# Substitutions in a minibinder against UPF0292 protein ENF24_05580

The target is UPF0292 protein ENF24_05580, from Methanosarcinales.

Target sequence: MTAKIKDGVRRYEQIEQVLEEMRRESDCGAVIVVEGKNDVSALRNLGIRGAIKSLSGQSLLHLADTLAYDYDSVIILTDWDRKGDELSSRIAIYLQAHGTTTDTALRAWLKKLVRKDIKDVQGLDTYLLKLRQDIIKYVR

Starting binder: NEEEEARALKAVLERLIEAAEDSGNEQLARNLRGFIDFLDEGDDAEEVAEIARYLLRRDRRRQ

Folding the sequences together gives this model.
């Protein structure tokens, strides 16, 4: 077994665990915040059933204010580039100041698992399929 | 310093891995080993610690 395949199995397992936690939190009413519409589609393909809100078509402040008003719990899942890091920090600071339960740890976990290969949430579903296919080839 | 923080966090993670294995929590042990890998790759220790604390809080809620 090559080191690359062993690394891929661990990464796949951890990504699936993060996604399962997101599904659980989403099913319990947490809203997930993403940057654009393609990110929403990727998360739906990954089995997220609850509310997803995107920044597309609105300002960061307007979205953050809406989130604080409408939701008790927010998971931030902006892209894993410099802009996404800044957006995550700014939204989290606003929400936490308003007493809204805010999660940034799941994003941080995913970032460390995928950042070498993808920077955008919209690519996550395709990336996970690729990892799974690589694992299947190994076990043959 | 950053290297000292990473070394200290790795020592904590190793003890947590041992405890997780002793209690039969194999998934937690695997996750914590992954966090050691993050530190070995040079990831920020404070971010890794944040993820680890999240995971431990989640694990307690399920127990």
């Amino acid at each position: 077994m090559t080191a690359k395949i062993k690394d891929g199995v661990r990464r796949y397992e951890q990504i699936e665990q993060v996604l399962e936690e997101m599904r659980r939190e989403s099913d319990c009413g947490a809203v997930i915040v993403v940057e654009g519409k393609n990110d929403v589609s990727a998360l739906r393909n990954l089995g997220i059933r609850g509310a997803i809100k995107s920044l597309s078509g609105q300002s960061l402040l307007h979205l953050a204010d809406t989130l604080a008003y409408d939701y008790d719990s927010v998971i931030i899942l902006t892209d894993w580039d410099r802009k996404g890091d800044e957006l995550s920090s700014r939204i989290a600071i606003y929400l936490q100041a308003h007493g809204t339960t805010t999660d940034t740890a799941l994003r941080a976990w995913l970032k460390k698992l995928v950042r070498k290969d993808i920077k955008d949430v919209q690519g996550l579903d395709t990336y996970l399929l690729k990892l799974r296919q690589d694992i299947i080839k190994y076990v043959r | 310093n950053e290297e000292e923080e990473a070394r200290a966090l790795k020592a904590v993670l190793e003890r947590l891995i041992e405890a997780a294995e002793d209690s039969g929590n194999e998934q937690l042990a695997r996750n914590l080993r992954g966090f050691i890998d993050f530190l070995d790759e040079g990831d920020d220790a404070e971010e890794v610690a944040e993820i680890a604390r999240y995971l431990l809080r989640r694990d307690r809620r399920r127990q």

The structures and binding effects described here are all computed, and none has been measured.

## The central helices and their surroundings

The first round combines F35N and F38A in the binder's helix 2 with E47A and Y54L in helix 3. With these built in, the target is predicted to find it a far looser partner, and the starting design remains the incumbent. Binder Phe35 and Phe38 originally pack on the target's Trp109, with Phe38 also reaching Lys112 and Leu113. Binder Glu47 pairs with target Lys112, and binder Tyr54 hydrogen-bonds to target Glu21 while lying against Asp103, Ala105 and Leu106. The variant has no reliable pose. Removing so much aromatic surface is a plausible cause, but no single substitution can be blamed.

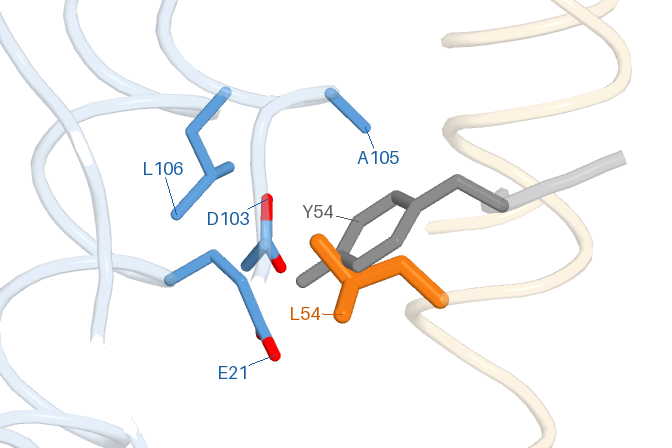
Y54L beside target Glu21, Asp103, Ala105 and Leu106, with the old side chain gray, the new one orange and the target's residues blue. Dashes in these pictures mark polar contacts in a single prediction; the description keeps to bonds found in a majority of the models.

Following E41W, in helix 2, the modelled complex is less stable. Binder Glu41 has no persistent contact to lose, and the tryptophan variant cannot be placed with confidence, so the contacts leave this unexplained.

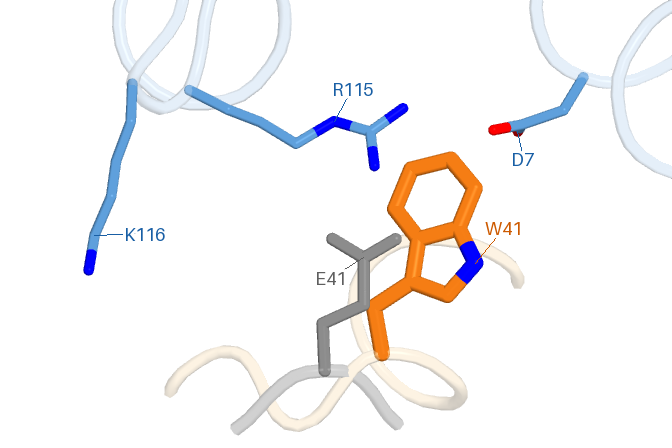
E41W with target Asp7, Arg115 and Lys116.

For the I51W variant, we'd expect binding to be far weaker than the incumbent's. From helix 3, binder Ile51 fits against the target's Ala108, Trp109 and Lys112. No dependable pose emerges with tryptophan, whose broad, rigid ring is probably too large for that space.

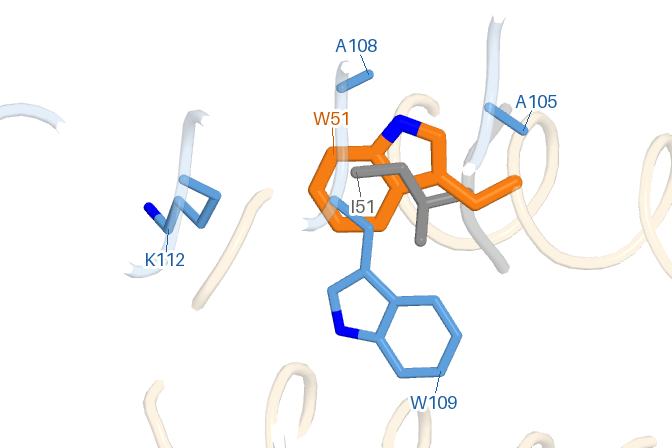
I51W with target Ala105, Ala108, Trp109 and Lys112.

E18A leaves predicted affinity about as it is, and is not kept. This position is in the binder's helix 1, and neither glutamate nor alanine engages the target steadily.

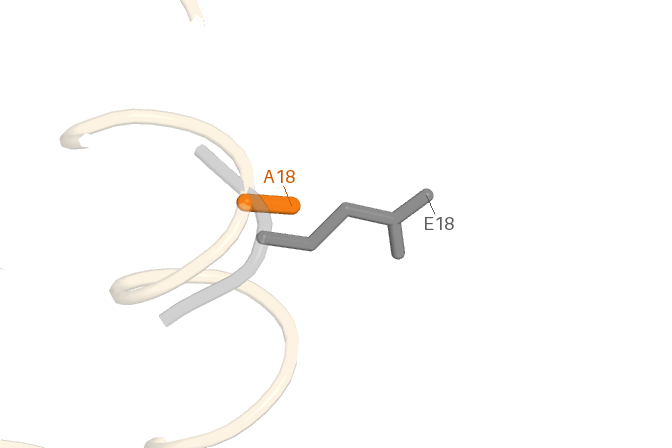
E18A, with no target residue near enough to draw.

If I51Y is engineered into the binder, the target should find it a much looser partner, by prediction. Binder Ile51 again gives up its fit against target Ala108, Trp109 and Lys112, and the docking becomes uncertain. Tyrosine is smaller than tryptophan but still reaches well beyond isoleucine, so crowding could account for both results.

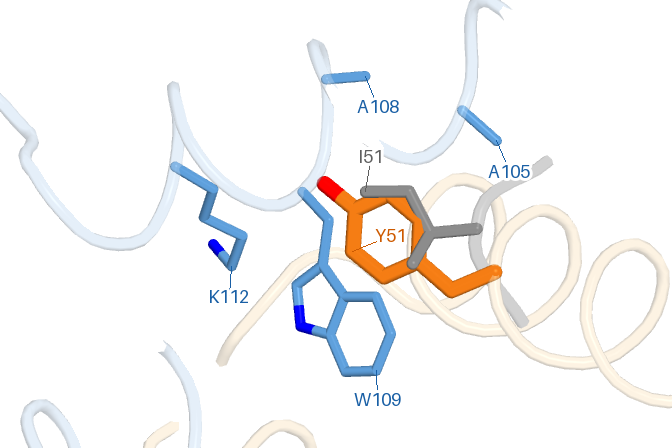
I51Y with target Ala105, Ala108, Trp109 and Lys112.

## The face toward the target's first helix

After N31H, the complex is computed to be less stable. Binder Asn31, in helix 2, hydrogen-bonds to the target's Gln17 and touches Trp109. Histidine can also form hydrogen bonds, but its ring may not match the reach and geometry of the small amide. With no trustworthy pose for the variant, that remains an inference.

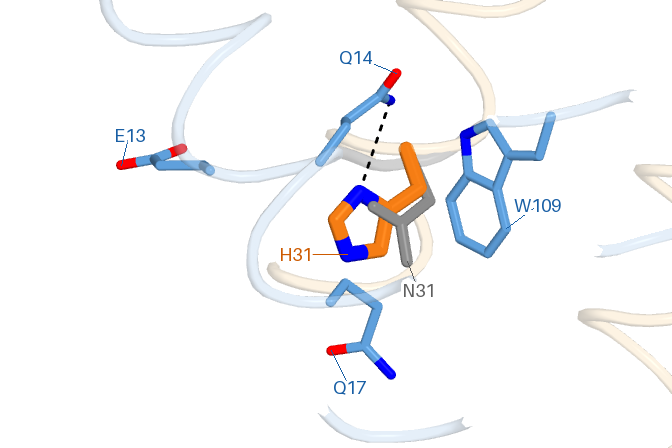
N31H with target Glu13, Gln14, Gln17 and Trp109.

With R58Q, in helix 3, we'd expect far stronger binding, and this variant becomes the incumbent. Binder Arg58 packed on the target's Glu21 and formed a salt bridge with it. Glutamine keeps the packing and hydrogen-bonds to both Glu21 and Glu25. Elsewhere, binder Asn31 loses its hydrogen bond to target Gln17, and binder Tyr54 its bond to Glu21.

Trading a salt bridge for a neutral amide can pay. The shorter side chain may fit these carboxylates better, and it may ease repulsion among the binder's neighbouring Arg57, Arg61 and Arg62.

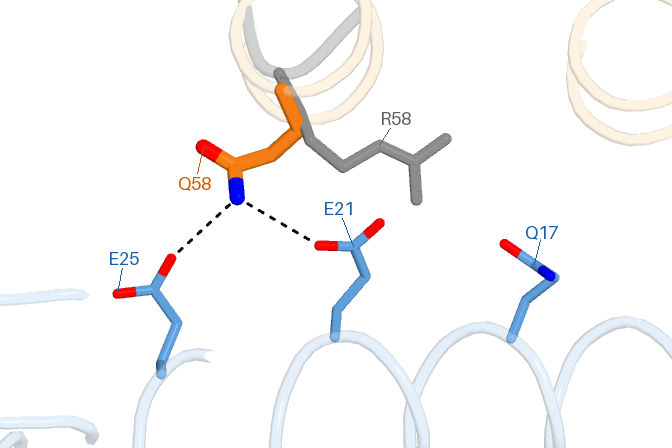
R58Q with target Gln17, Glu21 and Glu25.

## Around target Trp109 and along helix 2

F38W makes little difference to predicted affinity, so the incumbent stands. Tryptophan covers the same target residues as phenylalanine: Trp109, Lys112 and Leu113. Binder Asn31 trades its contact with target Trp109 for the hydrogen bond to Gln17. Binder Glu50 and Tyr54 gain packing on target Ala105 and Trp109 respectively, while binder Val48 leaves Lys112. The site appears to accept either ring.

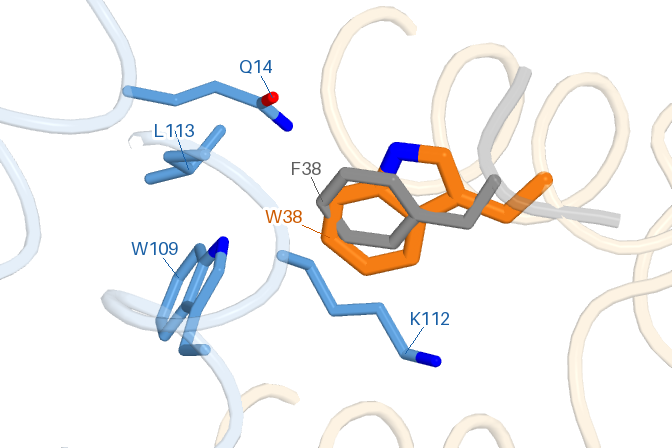
F38W with target Gln14, Trp109, Lys112 and Leu113.

Put F38D into the binder instead, and the target is predicted to find it a looser partner. Aspartate still touches the target's Lys112 and adds a salt bridge to it, but abandons Trp109 and Leu113. Binder Asn31 and Phe35 also come off Trp109, and binder Glu47 stops packing on Lys112. Binder Asn31 bonds to target Gln17 again, and binder Glu50 engages target Ala105, including its backbone. These gains apparently cannot replace an aromatic ring on a hydrophobic patch.

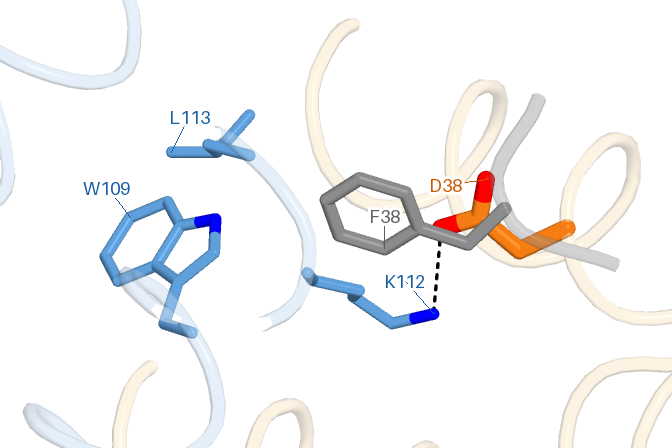
F38D with target Trp109, Lys112 and Leu113.

Following R30K, the modelled complex is about equally stable, and the substitution is dropped. Binder Arg30, in helix 2, only grazes the target's Glu13 and Gln14, whereas lysine forms a salt bridge with Glu13. Such a pair at the rim probably gains little, since water competes for both charges.

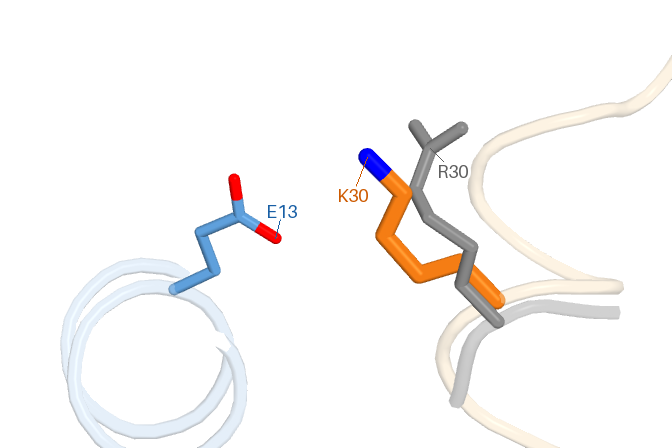
R30K with target Glu13.

## The binder's core and its contact helices

For I51R, we'd expect binding far weaker than the incumbent's. Binder Ile51's packing on target Ala108, Trp109 and Lys112 gives way to a variant with no convincing pose. Arginine would bring a positive charge near that lysine, but the neutral aromatics fare as badly, so excess size is the simplest shared explanation.

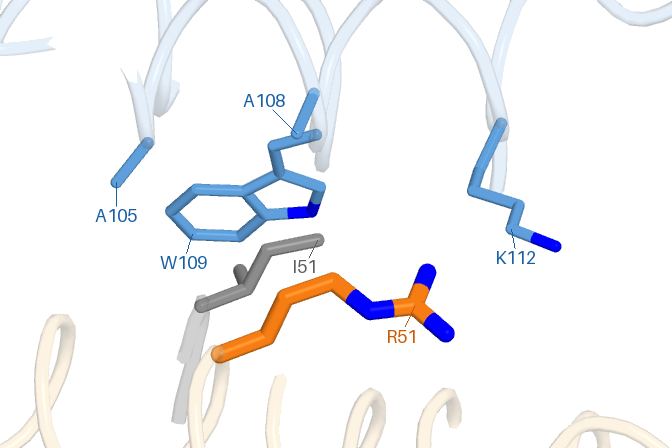
I51R with target Ala105, Ala108, Trp109 and Lys112.

R30W, F38Y, E47D and Y54R together sharply weaken predicted affinity. In the incumbent, binder Arg30 is marginal, Phe38 covers the target's Trp109 patch, Glu47 packs and pairs with target Lys112, and Tyr54 rests on target Asp103, Ala105 and Leu106. The variant's placement is too uncertain to read new contacts. Exchanging the ring at binder position 54 for a charge is a reasonable suspect, though this round cannot separate it from the rest.

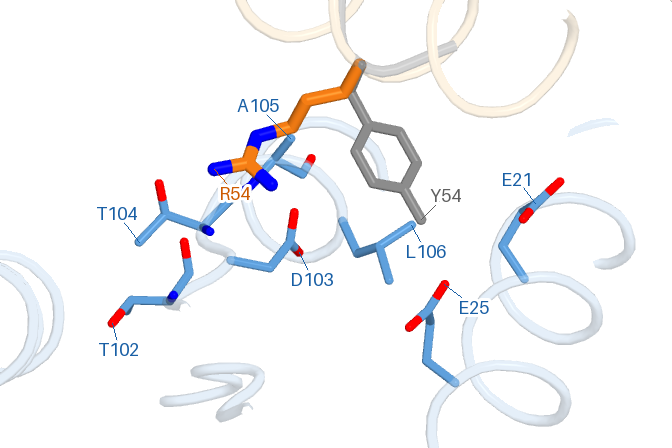
Y54R, with the variant overlaid on the earlier design's pose, near target Glu21, Asp103, Ala105 and Leu106.

If L32F is introduced in helix 2, the target is predicted to find the binder a tighter partner, and this becomes the incumbent. Neither leucine nor phenylalanine makes a lasting target contact, so the interface offers no direct explanation. The larger ring may improve the binder's own packing and steady the helix.

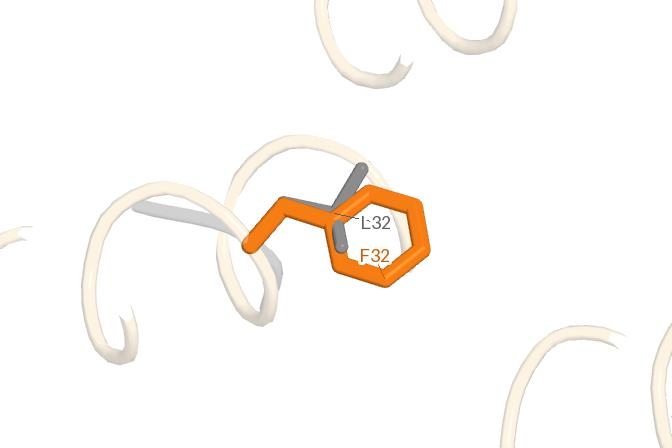
L32F, with no target residue within drawing range.

Following Q27R, F38W, D44S and E50L together, the computed complex is more stable, and all four pass into the new incumbent. In helix 2, binder Gln27 had hydrogen-bonded to the target's Glu13 and packed on Glu13 and Gln17. Arginine stays on Gln17 and forms a salt bridge with target Glu20. Binder Trp38 packs on target Trp109 and Lys112, without phenylalanine's contact to Leu113.

In the binder's loop, Ser44 gives up aspartate's faint touch on target Lys112. In helix 3, Leu50 settles onto target Ala105, a natural nonpolar partner that glutamate only brushed. Binder Asn31 regains its bond to target Gln17, while it and Phe35 leave Trp109 and binder Arg62 stops packing on target Arg24. F38W alone was neutral in an earlier background, but the credit here belongs to the set.

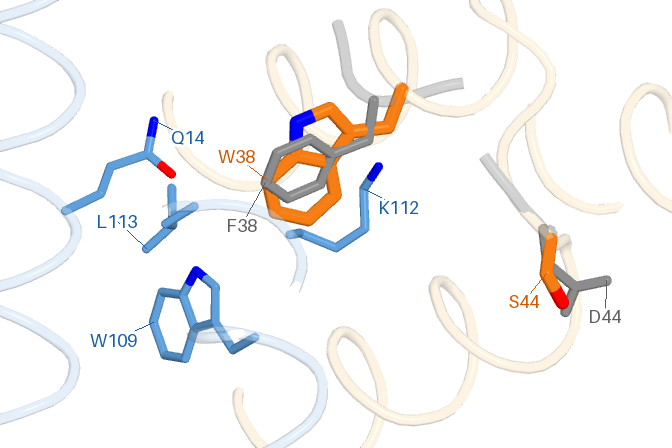
F38W and D44S with target Gln14, Trp109, Lys112 and Leu113.

## Helix 3 and the loop before it

For the Y54D variant, we'd expect much weaker binding than the incumbent's. Binder Tyr54 spans the target's Glu21, Asp103, Ala105 and Leu106. Aspartate keeps only the Ala105 packing and puts a negative charge beside Asp103, and binder Gln58 loses its bond to target Glu25. Binder Arg27, Arg30 and Asn31 gain polar links to target Gln17, Glu13 and Gln14 respectively, apparently too little to compensate. Both earlier combinations that removed this tyrosine also fared very poorly, which fits a need for the ring, perhaps compounded here by repulsion.

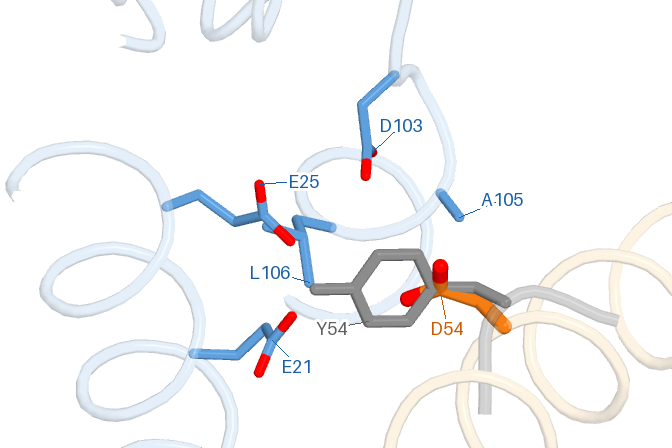
Y54D with target Glu21, Glu25, Asp103, Ala105 and Leu106.

E47Q leaves modelled affinity essentially unchanged and is not carried forward. By now binder Glu47 has no persistent contact with the target, and glutamine only skims target Ala108 and Lys112. The charge seems dispensable in this background.

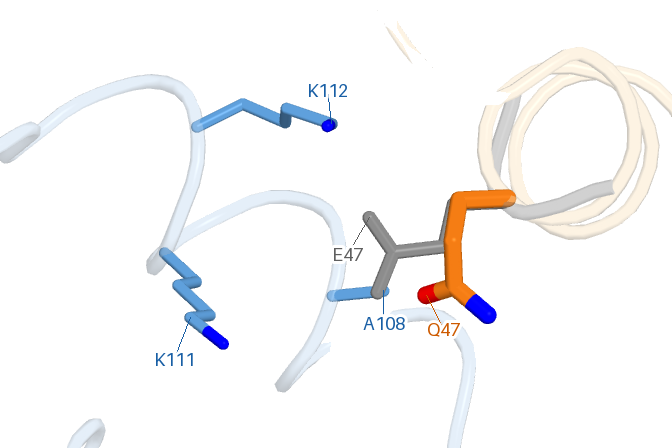
E47Q with target Ala108, Lys111 and Lys112.

If D43F, R57Y, R61L and R62E are engineered in together, the target is predicted to find the binder a far looser partner. Binder Asp43, in the loop, packs and pairs with the target's Lys112. In helix 3, Arg57 hardly reaches target Asp103, while Arg61 and Arg62 form salt bridges with target Glu25 and Glu21, Arg62 doing so despite the nearby target Arg24. No reliable pose remains. Losing complementary charges at both ends of the interface is a likely cause, though the individual effects are unresolved.

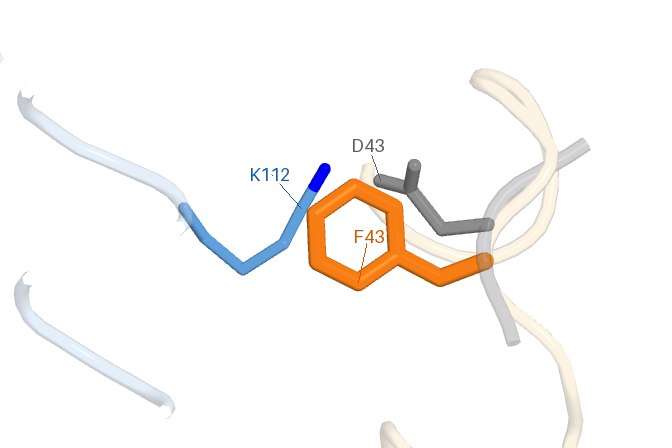
D43F near target Lys112, with the variant superimposed on the earlier design's pose.

## What the target wants from a binder

The best design carries Q27R, L32F, F38W, D44S, E50L and R58Q. It is predicted to bind far better than the starting design, with a confidently modelled interface.

Final binder: NEEEEARALKAVLERLIEAAEDSGNERLARNFRGFIDWLDEGDSAEEVALIARYLLRQDRRRQ

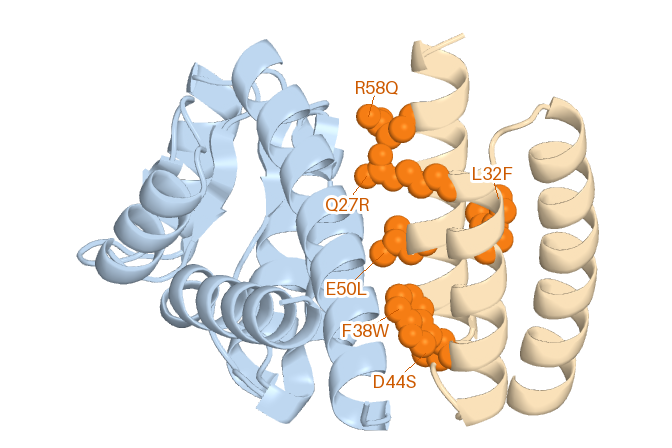
The whole final complex, with the target pale blue, the binder pale orange and the side chains that differ from the start as orange spheres.

The predictions favor a hydrophobic centre built around the target's Trp109. At binder position 51 they favor the compact isoleucine over larger side chains, whether aromatic or charged. At position 38 they favor phenylalanine or tryptophan over aspartate, and at 54 a tyrosine lying across target Glu21, Asp103, Ala105 and Leu106. Binder Leu50 and Leu55 extend this surface, though neither was tested alone. Away from direct contact, phenylalanine is preferred to leucine at binder position 32.

Around that centre, the predictions favor well-fitted amides: glutamine at binder position 58 for target Glu21 and Glu25, and asparagine over histidine at 31 for target Gln17. The final rim pairs binder Arg27, Asp43, Arg61 and Arg62 with target Glu20, Lys112, Glu25 and Glu21 respectively, although their separate worth is unknown. Binder positions 18, 30 and 47 tolerate the single substitutions tried.

The predictions argue against enlarging binder position 51, putting an acid at 38 or 54, adding tryptophan at 41, or stripping several rim charges at once. An extra salt bridge does not by itself improve predicted binding to this target, least of all when it costs aromatic packing.